User: The target is an antibiotic biosynthesis monooxygenase from Actinomycetota, possibly a single domain of it.

Target sequence: MTVVLAVTWVAREGEGDAVAALLRQLMPLSRAEPGCLQYDAHRDPEEPNTFFLFERYADDDALDAHSGSDYFRELVLGQALPLLASRQRTTLTPLT

Starting nanobody, numbered sequentially: EVQLVESGGGLVQAGGSLRLSCVASGIILRTHILAWYRQPPGNERDWVATISGDTKFYADSVKGRFTVSRDNAKNTLYLQMNSLEPEDTATYYCWDYNNDIWGQGTLVTVSS

Advisor: All structures and binding changes here are computed predictions, not experimental observations.

User: What does Y97L/N98W do in the binder's CDR3?

Advisor: Y97 lies against target F72 and R87 and hydrogen-bonds to R87, while N98 makes a backbone hydrogen bond to target R89. Predicted binding is reduced, and the starting design stays as the template. The candidate has no reliable pose. Losing tyrosine's ring and hydroxyl could matter, as could tryptophan's bulk.

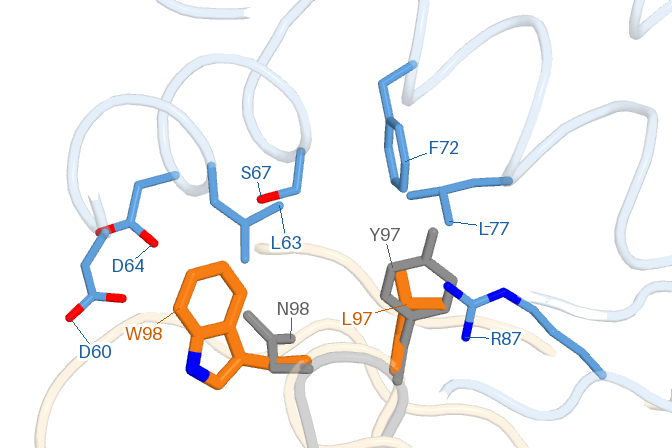
Y97L/N98W near target L63, D64, F72 and R87, with old side chains gray, new ones orange and target residues blue. Dashes in these pictures mark polar contacts in a single prediction; the discussion ignores those that don't recur across predictions.

User: And Y97F/D100Y?

Advisor: Besides Y97, this replaces binder D100, which rests on target Q88 and R89 and hydrogen-bonds to the R89 backbone. The pair is predicted to weaken binding greatly, and its placement is uncertain. Phenylalanine keeps the ring without the hydroxyl, while tyrosine at 100 adds bulk and removes a charge. Either could be responsible.

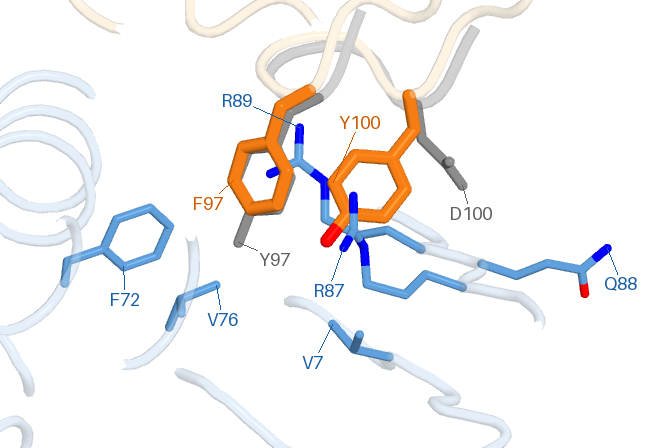
Y97F/D100Y beside target F72, R87, Q88 and R89.

User: What about N98S alone?

Advisor: Binder N98 holds target R89 through a backbone hydrogen bond. Predicted binding is essentially unchanged, so the template stays. Serine keeps that bond, and binder Y97 picks up contact with target L81. A main-chain interaction probably has no particular need for asparagine.

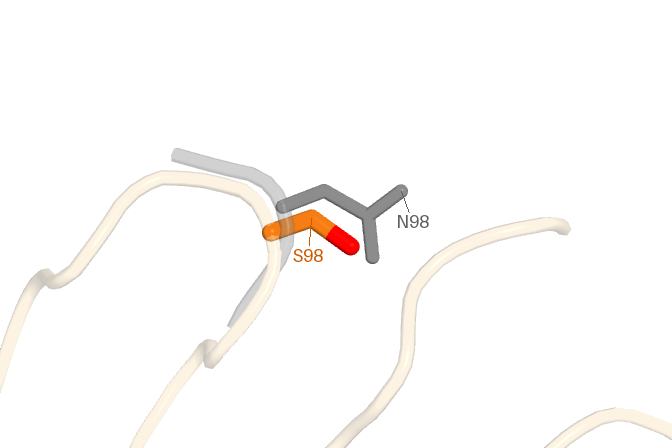
N98S, with no target residue near enough to be drawn.

User: How does I33H fare in CDR1?

Advisor: Binder I33 sits against F72 and L77 on a helical stretch of the target. The modelled interface improves, and this candidate becomes the template. Histidine keeps those contacts, touches target S67 and hydrogen-bonds to its backbone. Elsewhere, binder S52 meets target R73, and Y97 reaches target V76 and L77. Binder E44 is no longer close to the like-charged target E13, though D100 loses its packing on R89. The gain plausibly comes from a polar group that can bond at the edge of a hydrophobic patch.

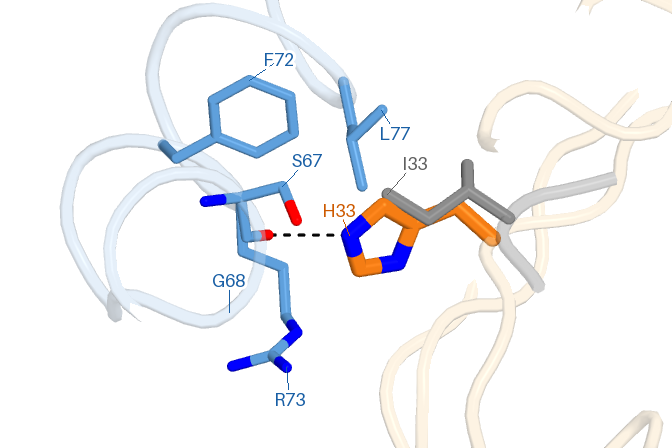
I33H among target S67, F72, R73 and L77.

User: What happens with Y97N/N98T?

Advisor: Binder Y97 now covers target F72, V76, L77 and R87, with a hydrogen bond to R87, and N98 still bonds to R89. Predicted affinity is much lower, so neither mutation is kept. Threonine preserves the backbone bond, but N97 only grazes F72, L77, R87 and R89. That points to position 97, where a short amide seems a poor substitute for a broad ring.

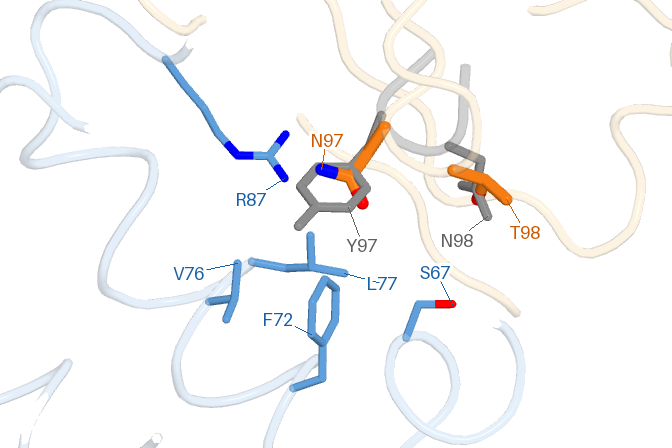
Y97N/N98T with target F72, V76, L77 and R87.

User: And N99T/D100T?

Advisor: Binder N99 has no lasting contact with the target, and in this template D100 only brushes target R87, Q88 and R89. Predicted binding is improved, and both mutations enter the template. T99 also has no stable partner, but T100 settles against Q88 and R89, and binder Y97 gains a backbone hydrogen bond to R87. Threonine's branched side chain favors an extended backbone, which may suit pairing with this target strand. The two contributions cannot be separated.

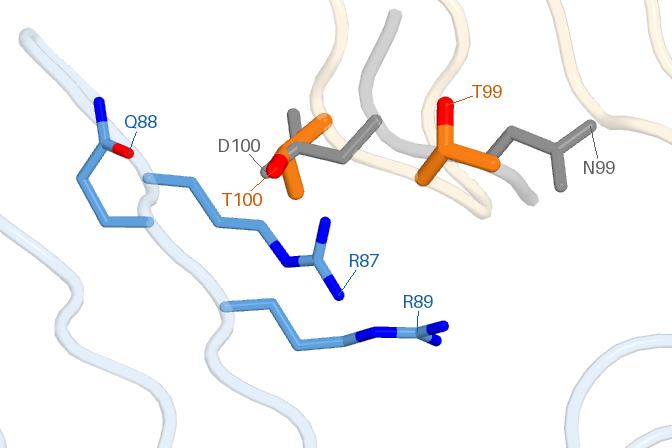
N99T/D100T alongside target R87, Q88 and R89.

User: What does S52V do in CDR2?

Advisor: Binder S52 touches target R73 and hydrogen-bonds to it. The mutation is computed to be strongly unfavorable and is dropped. No dependable pose emerges, but valine lacks the hydroxyl and adds a branch, so it may lose the bond and crowd the arginine.

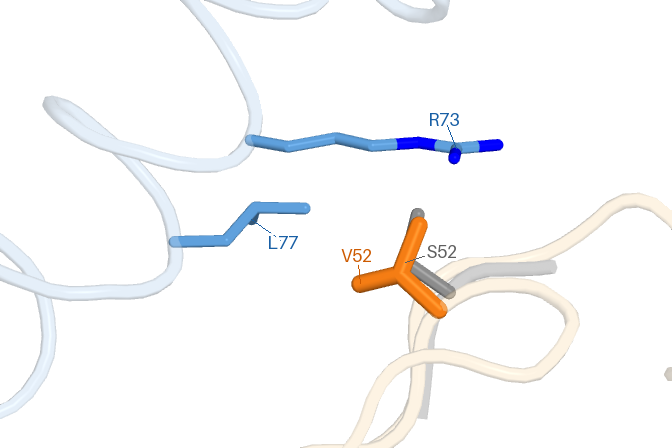
S52V next to target R73 and L77.

User: Would S52P behave differently?

Advisor: It replaces the same serine that bonds to target R73. Predicted binding again falls sharply, with no trustworthy pose, and the template keeps S52. Proline also lacks a hydroxyl, and it constrains the backbone. Together, the two replacements suggest that this spot prefers a small hydrogen-bonding side chain.

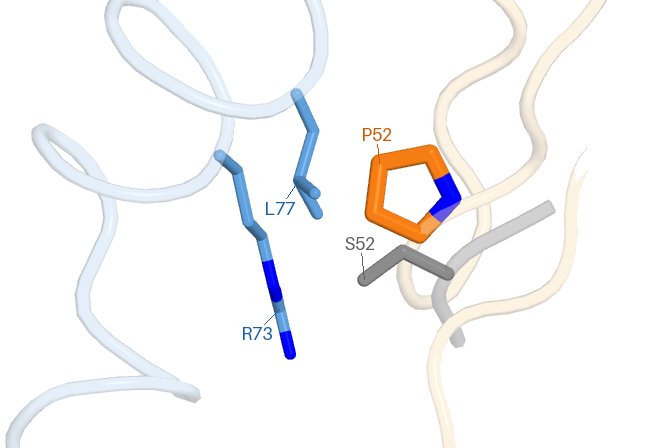
S52P next to target R73 and L77.

User: How about T50S/Y97H?

Advisor: Binder T50 lightly touches target L77 and L81. Y97 spans target F72, V76, L77, L81 and R87, bonding to R87 through both side chain and backbone. The modelled interface deteriorates markedly, and the template stands. S50 remains a glancing contact, and binder W47 gains packing on L81. H97 keeps the bonds to R87 but loses V76 and L81. Reduced hydrophobic coverage by the smaller, more polar ring is the likelier cause.

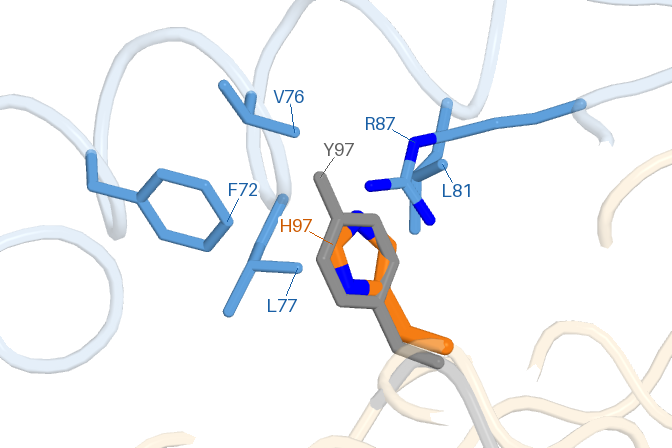
Y97H facing target F72, V76, L77, L81 and R87.

User: What comes of H33N/T50S?

Advisor: Binder H33 contacts target S67, F72 and L77 and bonds to the S67 backbone, while T50 only skims L77 and L81. Predicted affinity is higher, making this the new template. N33 keeps the S67 bond and the L77 contact, giving up packing on S67 and F72. S50 now hydrogen-bonds to the L77 backbone. Binder E44 gains a salt bridge with target R12, W47 meets L81, and F57 reaches target E74. The smaller side chains may together allow a closer fit, though neither can be credited alone.

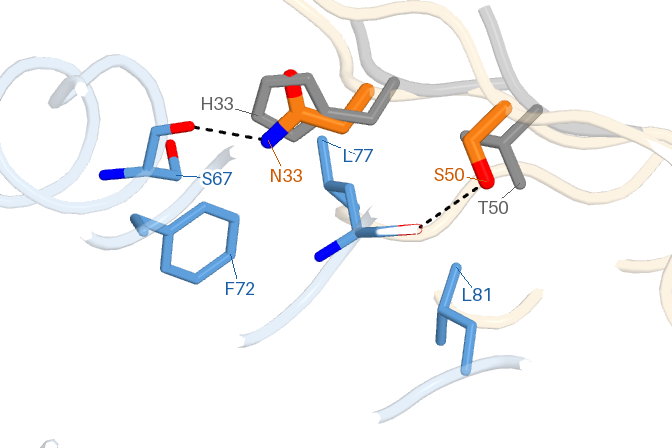
H33N/T50S near target S67, F72, L77 and L81.

User: And F57L/Y97H?

Advisor: Binder F57, in CDR2, lies along target R73, E74, L77 and G78, and Y97 bridges the hydrophobic patch and R87. This combination is predicted to weaken binding substantially and is set aside. Its pose is too uncertain to read contacts from. Both replacements shrink an aromatic side chain, so lost surface is a reasonable guess.

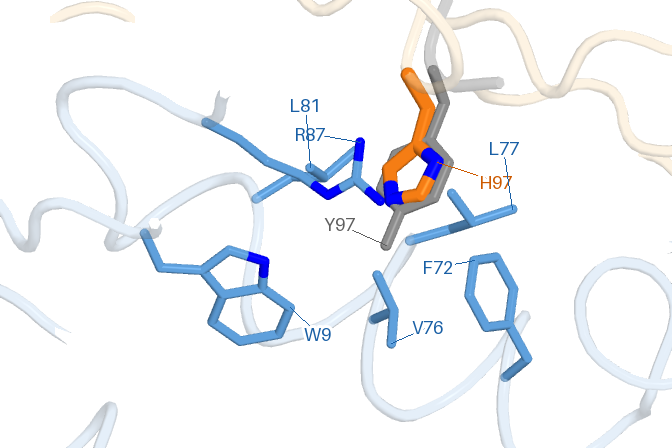
Y97H with target W9, F72, V76, L77, L81 and R87.

User: What does N98W/T100D give?

Advisor: Binder N98 supplies the backbone bond to target R89, and T100 rests on Q88 and R89. Predicted binding is greatly reduced, so the template keeps both residues. W98 retains the bond and reaches target L63 and D64, while D100 bonds to the R89 backbone but loses threonine's packing. Binder Y97 loses L77, L81 and its backbone bond to R87. The new contacts appear to come at the cost of shifting CDR3 out of its better position.

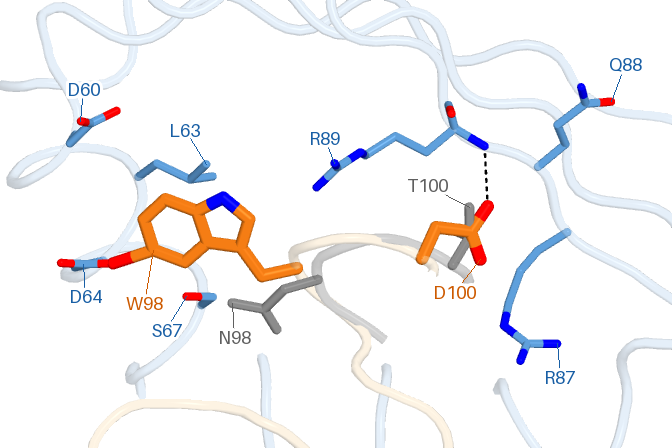
N98W/T100D near target L63, D64, R87, Q88 and R89.

User: What about F57L/Y97A?

Advisor: Binder F57 covers the target helix around R73 and L77, and Y97 links that region to R87. Predicted affinity is far lower, no credible pose is found, and the template is retained. Alanine removes nearly all of tyrosine's side chain, probably leaving a gap. The share due to F57L is unknown.

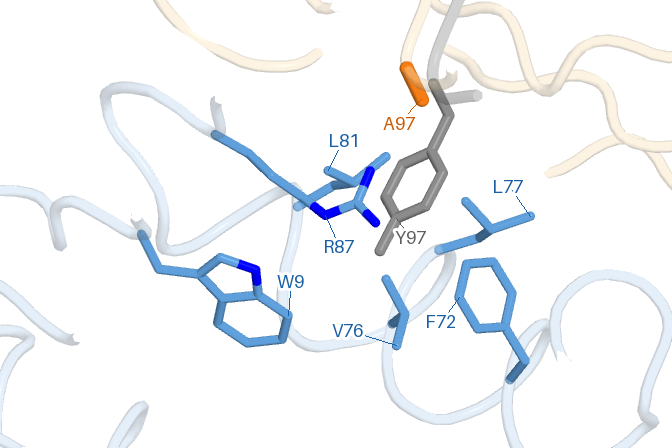
Y97A opposite target F72, V76, L77, L81 and R87.

User: How does W95F fare?

Advisor: Binder W95, in CDR3, leans on target L81 and R87. The swap is computed to be highly unfavorable and is not carried forward. Without a reliable pose the reason is tentative, but phenylalanine may be too small to reach both the leucine and the arginine. Being aromatic does not seem sufficient here.

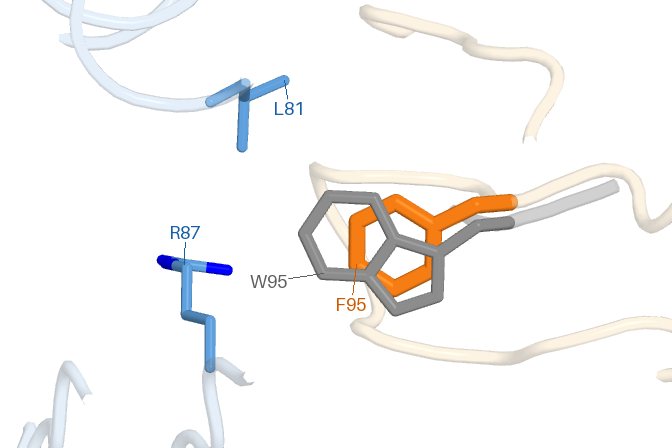
W95F beside target L81 and R87.

User: And T55D/N98Q?

Advisor: Binder T55 makes only faint contact with target R73, and N98 has its backbone bond to R89. The modelled interface deteriorates considerably, leaving the template in place. Yet D55 forms a salt bridge with R73 and Q98 keeps the backbone bond. The visible loss is binder T100's packing on R89. These contacts do not readily explain so large a drop.

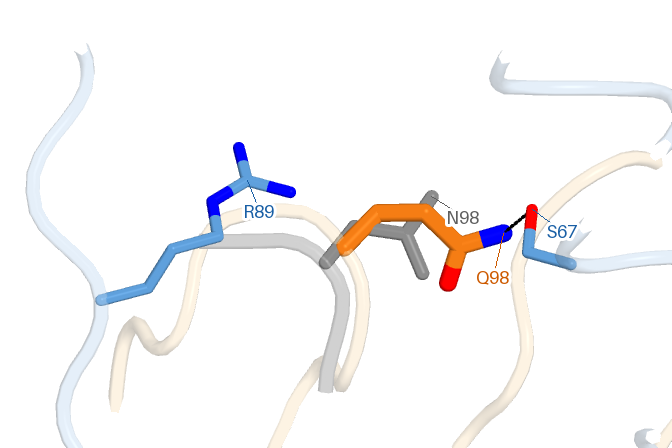
N98Q near target S67 and R89.

User: What does Y97L do on its own?

Advisor: Binder Y97 touches target F72, V76, L77, L81 and R87, and hydrogen-bonds to R87. Predicted binding is reduced, so tyrosine stays. Leucine keeps F72, L81, R87 and the backbone bond, but loses V76, L77 and the side-chain bond. Binder S50 trades its bond to L77 for simple packing, and E44 loses its salt bridge with target R12. Leucine seems to replace only part of tyrosine's surface and none of its side-chain bonding.

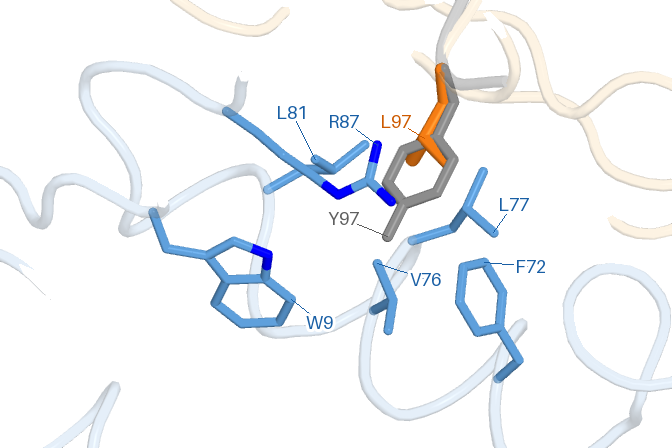
Y97L among target F72, V76, L77, L81 and R87.

User: What happens with S52R/F57M?

Advisor: Both binder residues contact target R73, S52 with a hydrogen bond and F57 as part of its spread over E74, L77 and G78. The pair is predicted to weaken binding severely and is rejected. The pose is unreliable. Arginine would put a long, positive side chain beside R73, and methionine gives up a flat ring, so either could contribute.

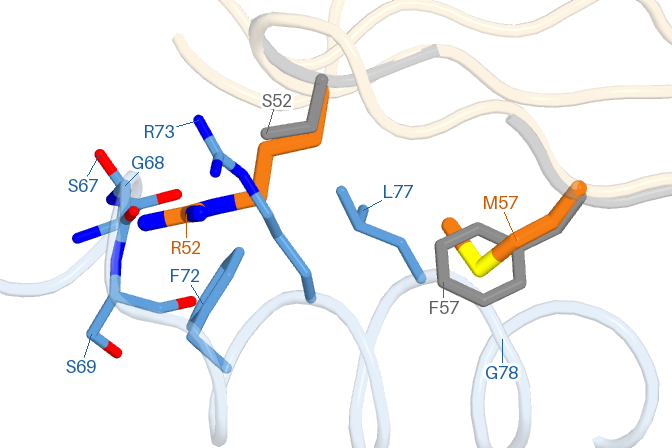
S52R/F57M overlaid on the earlier design's pose, near target F72, R73, L77 and G78.

User: Which design comes out best overall?

Advisor: It is the template carrying I33N/T50S/N99T/D100T relative to the start, with position 33 reached by way of histidine. Its predicted binding is much improved, and its interface is modelled with confidence.

Final sequence: EVQLVESGGGLVQAGGSLRLSCVASGIILRTHNLAWYRQPPGNERDWVASISGDTKFYADSVKGRFTVSRDNAKNTLYLQMNSLEPEDTATYYCWDYNTTIWGQGTLVTVSS

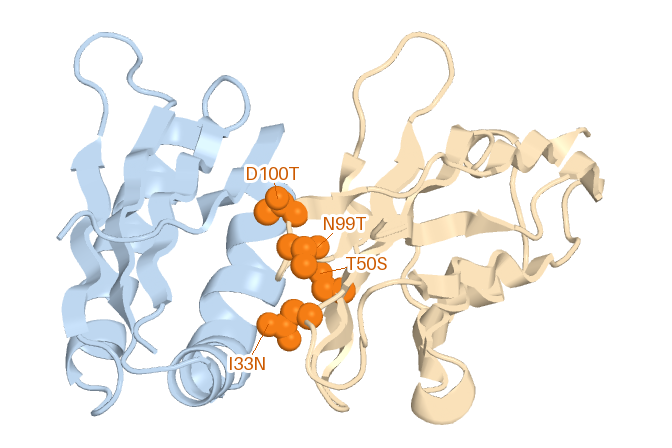
The whole final complex, with the target pale blue, the binder pale orange and side chains that differ from the start as orange spheres.

User: What does this target want from a binder?

Advisor: The predictions favor large aromatic side chains over the target's helical patch and neighboring strand. Binder Y97 is central, covering target F72, V76, L77 and L81 while bonding to R87, and W95 adds a broad ring against L81 and R87. F57 lines the helix from R73 to G78, although its replacements come only in pairs, so its own importance is less certain.

Around that core, the predictions favor compact polar binder residues: N33 for the target's S67 backbone, S50 for the L77 backbone and S52 for R73. Along the strand, N98 bonds to R89 through the backbone, with serine tolerated in the starting design, and T100, introduced together with T99, fits against Q88 and R89. Framework residues, never varied here, complete the modelled interface. E44 and D46 form salt bridges with target R12, R45 makes a backbone bond to it, and W47 covers target L81 and P82.

The predictions argue against shrinking binder W95 or Y97, or replacing S52 with a nonpolar residue. They also suggest caution with larger side chains at 98 or 100, which appear only in unfavorable pairs. An added salt bridge or hydrophobic contact does not by itself ensure higher predicted affinity.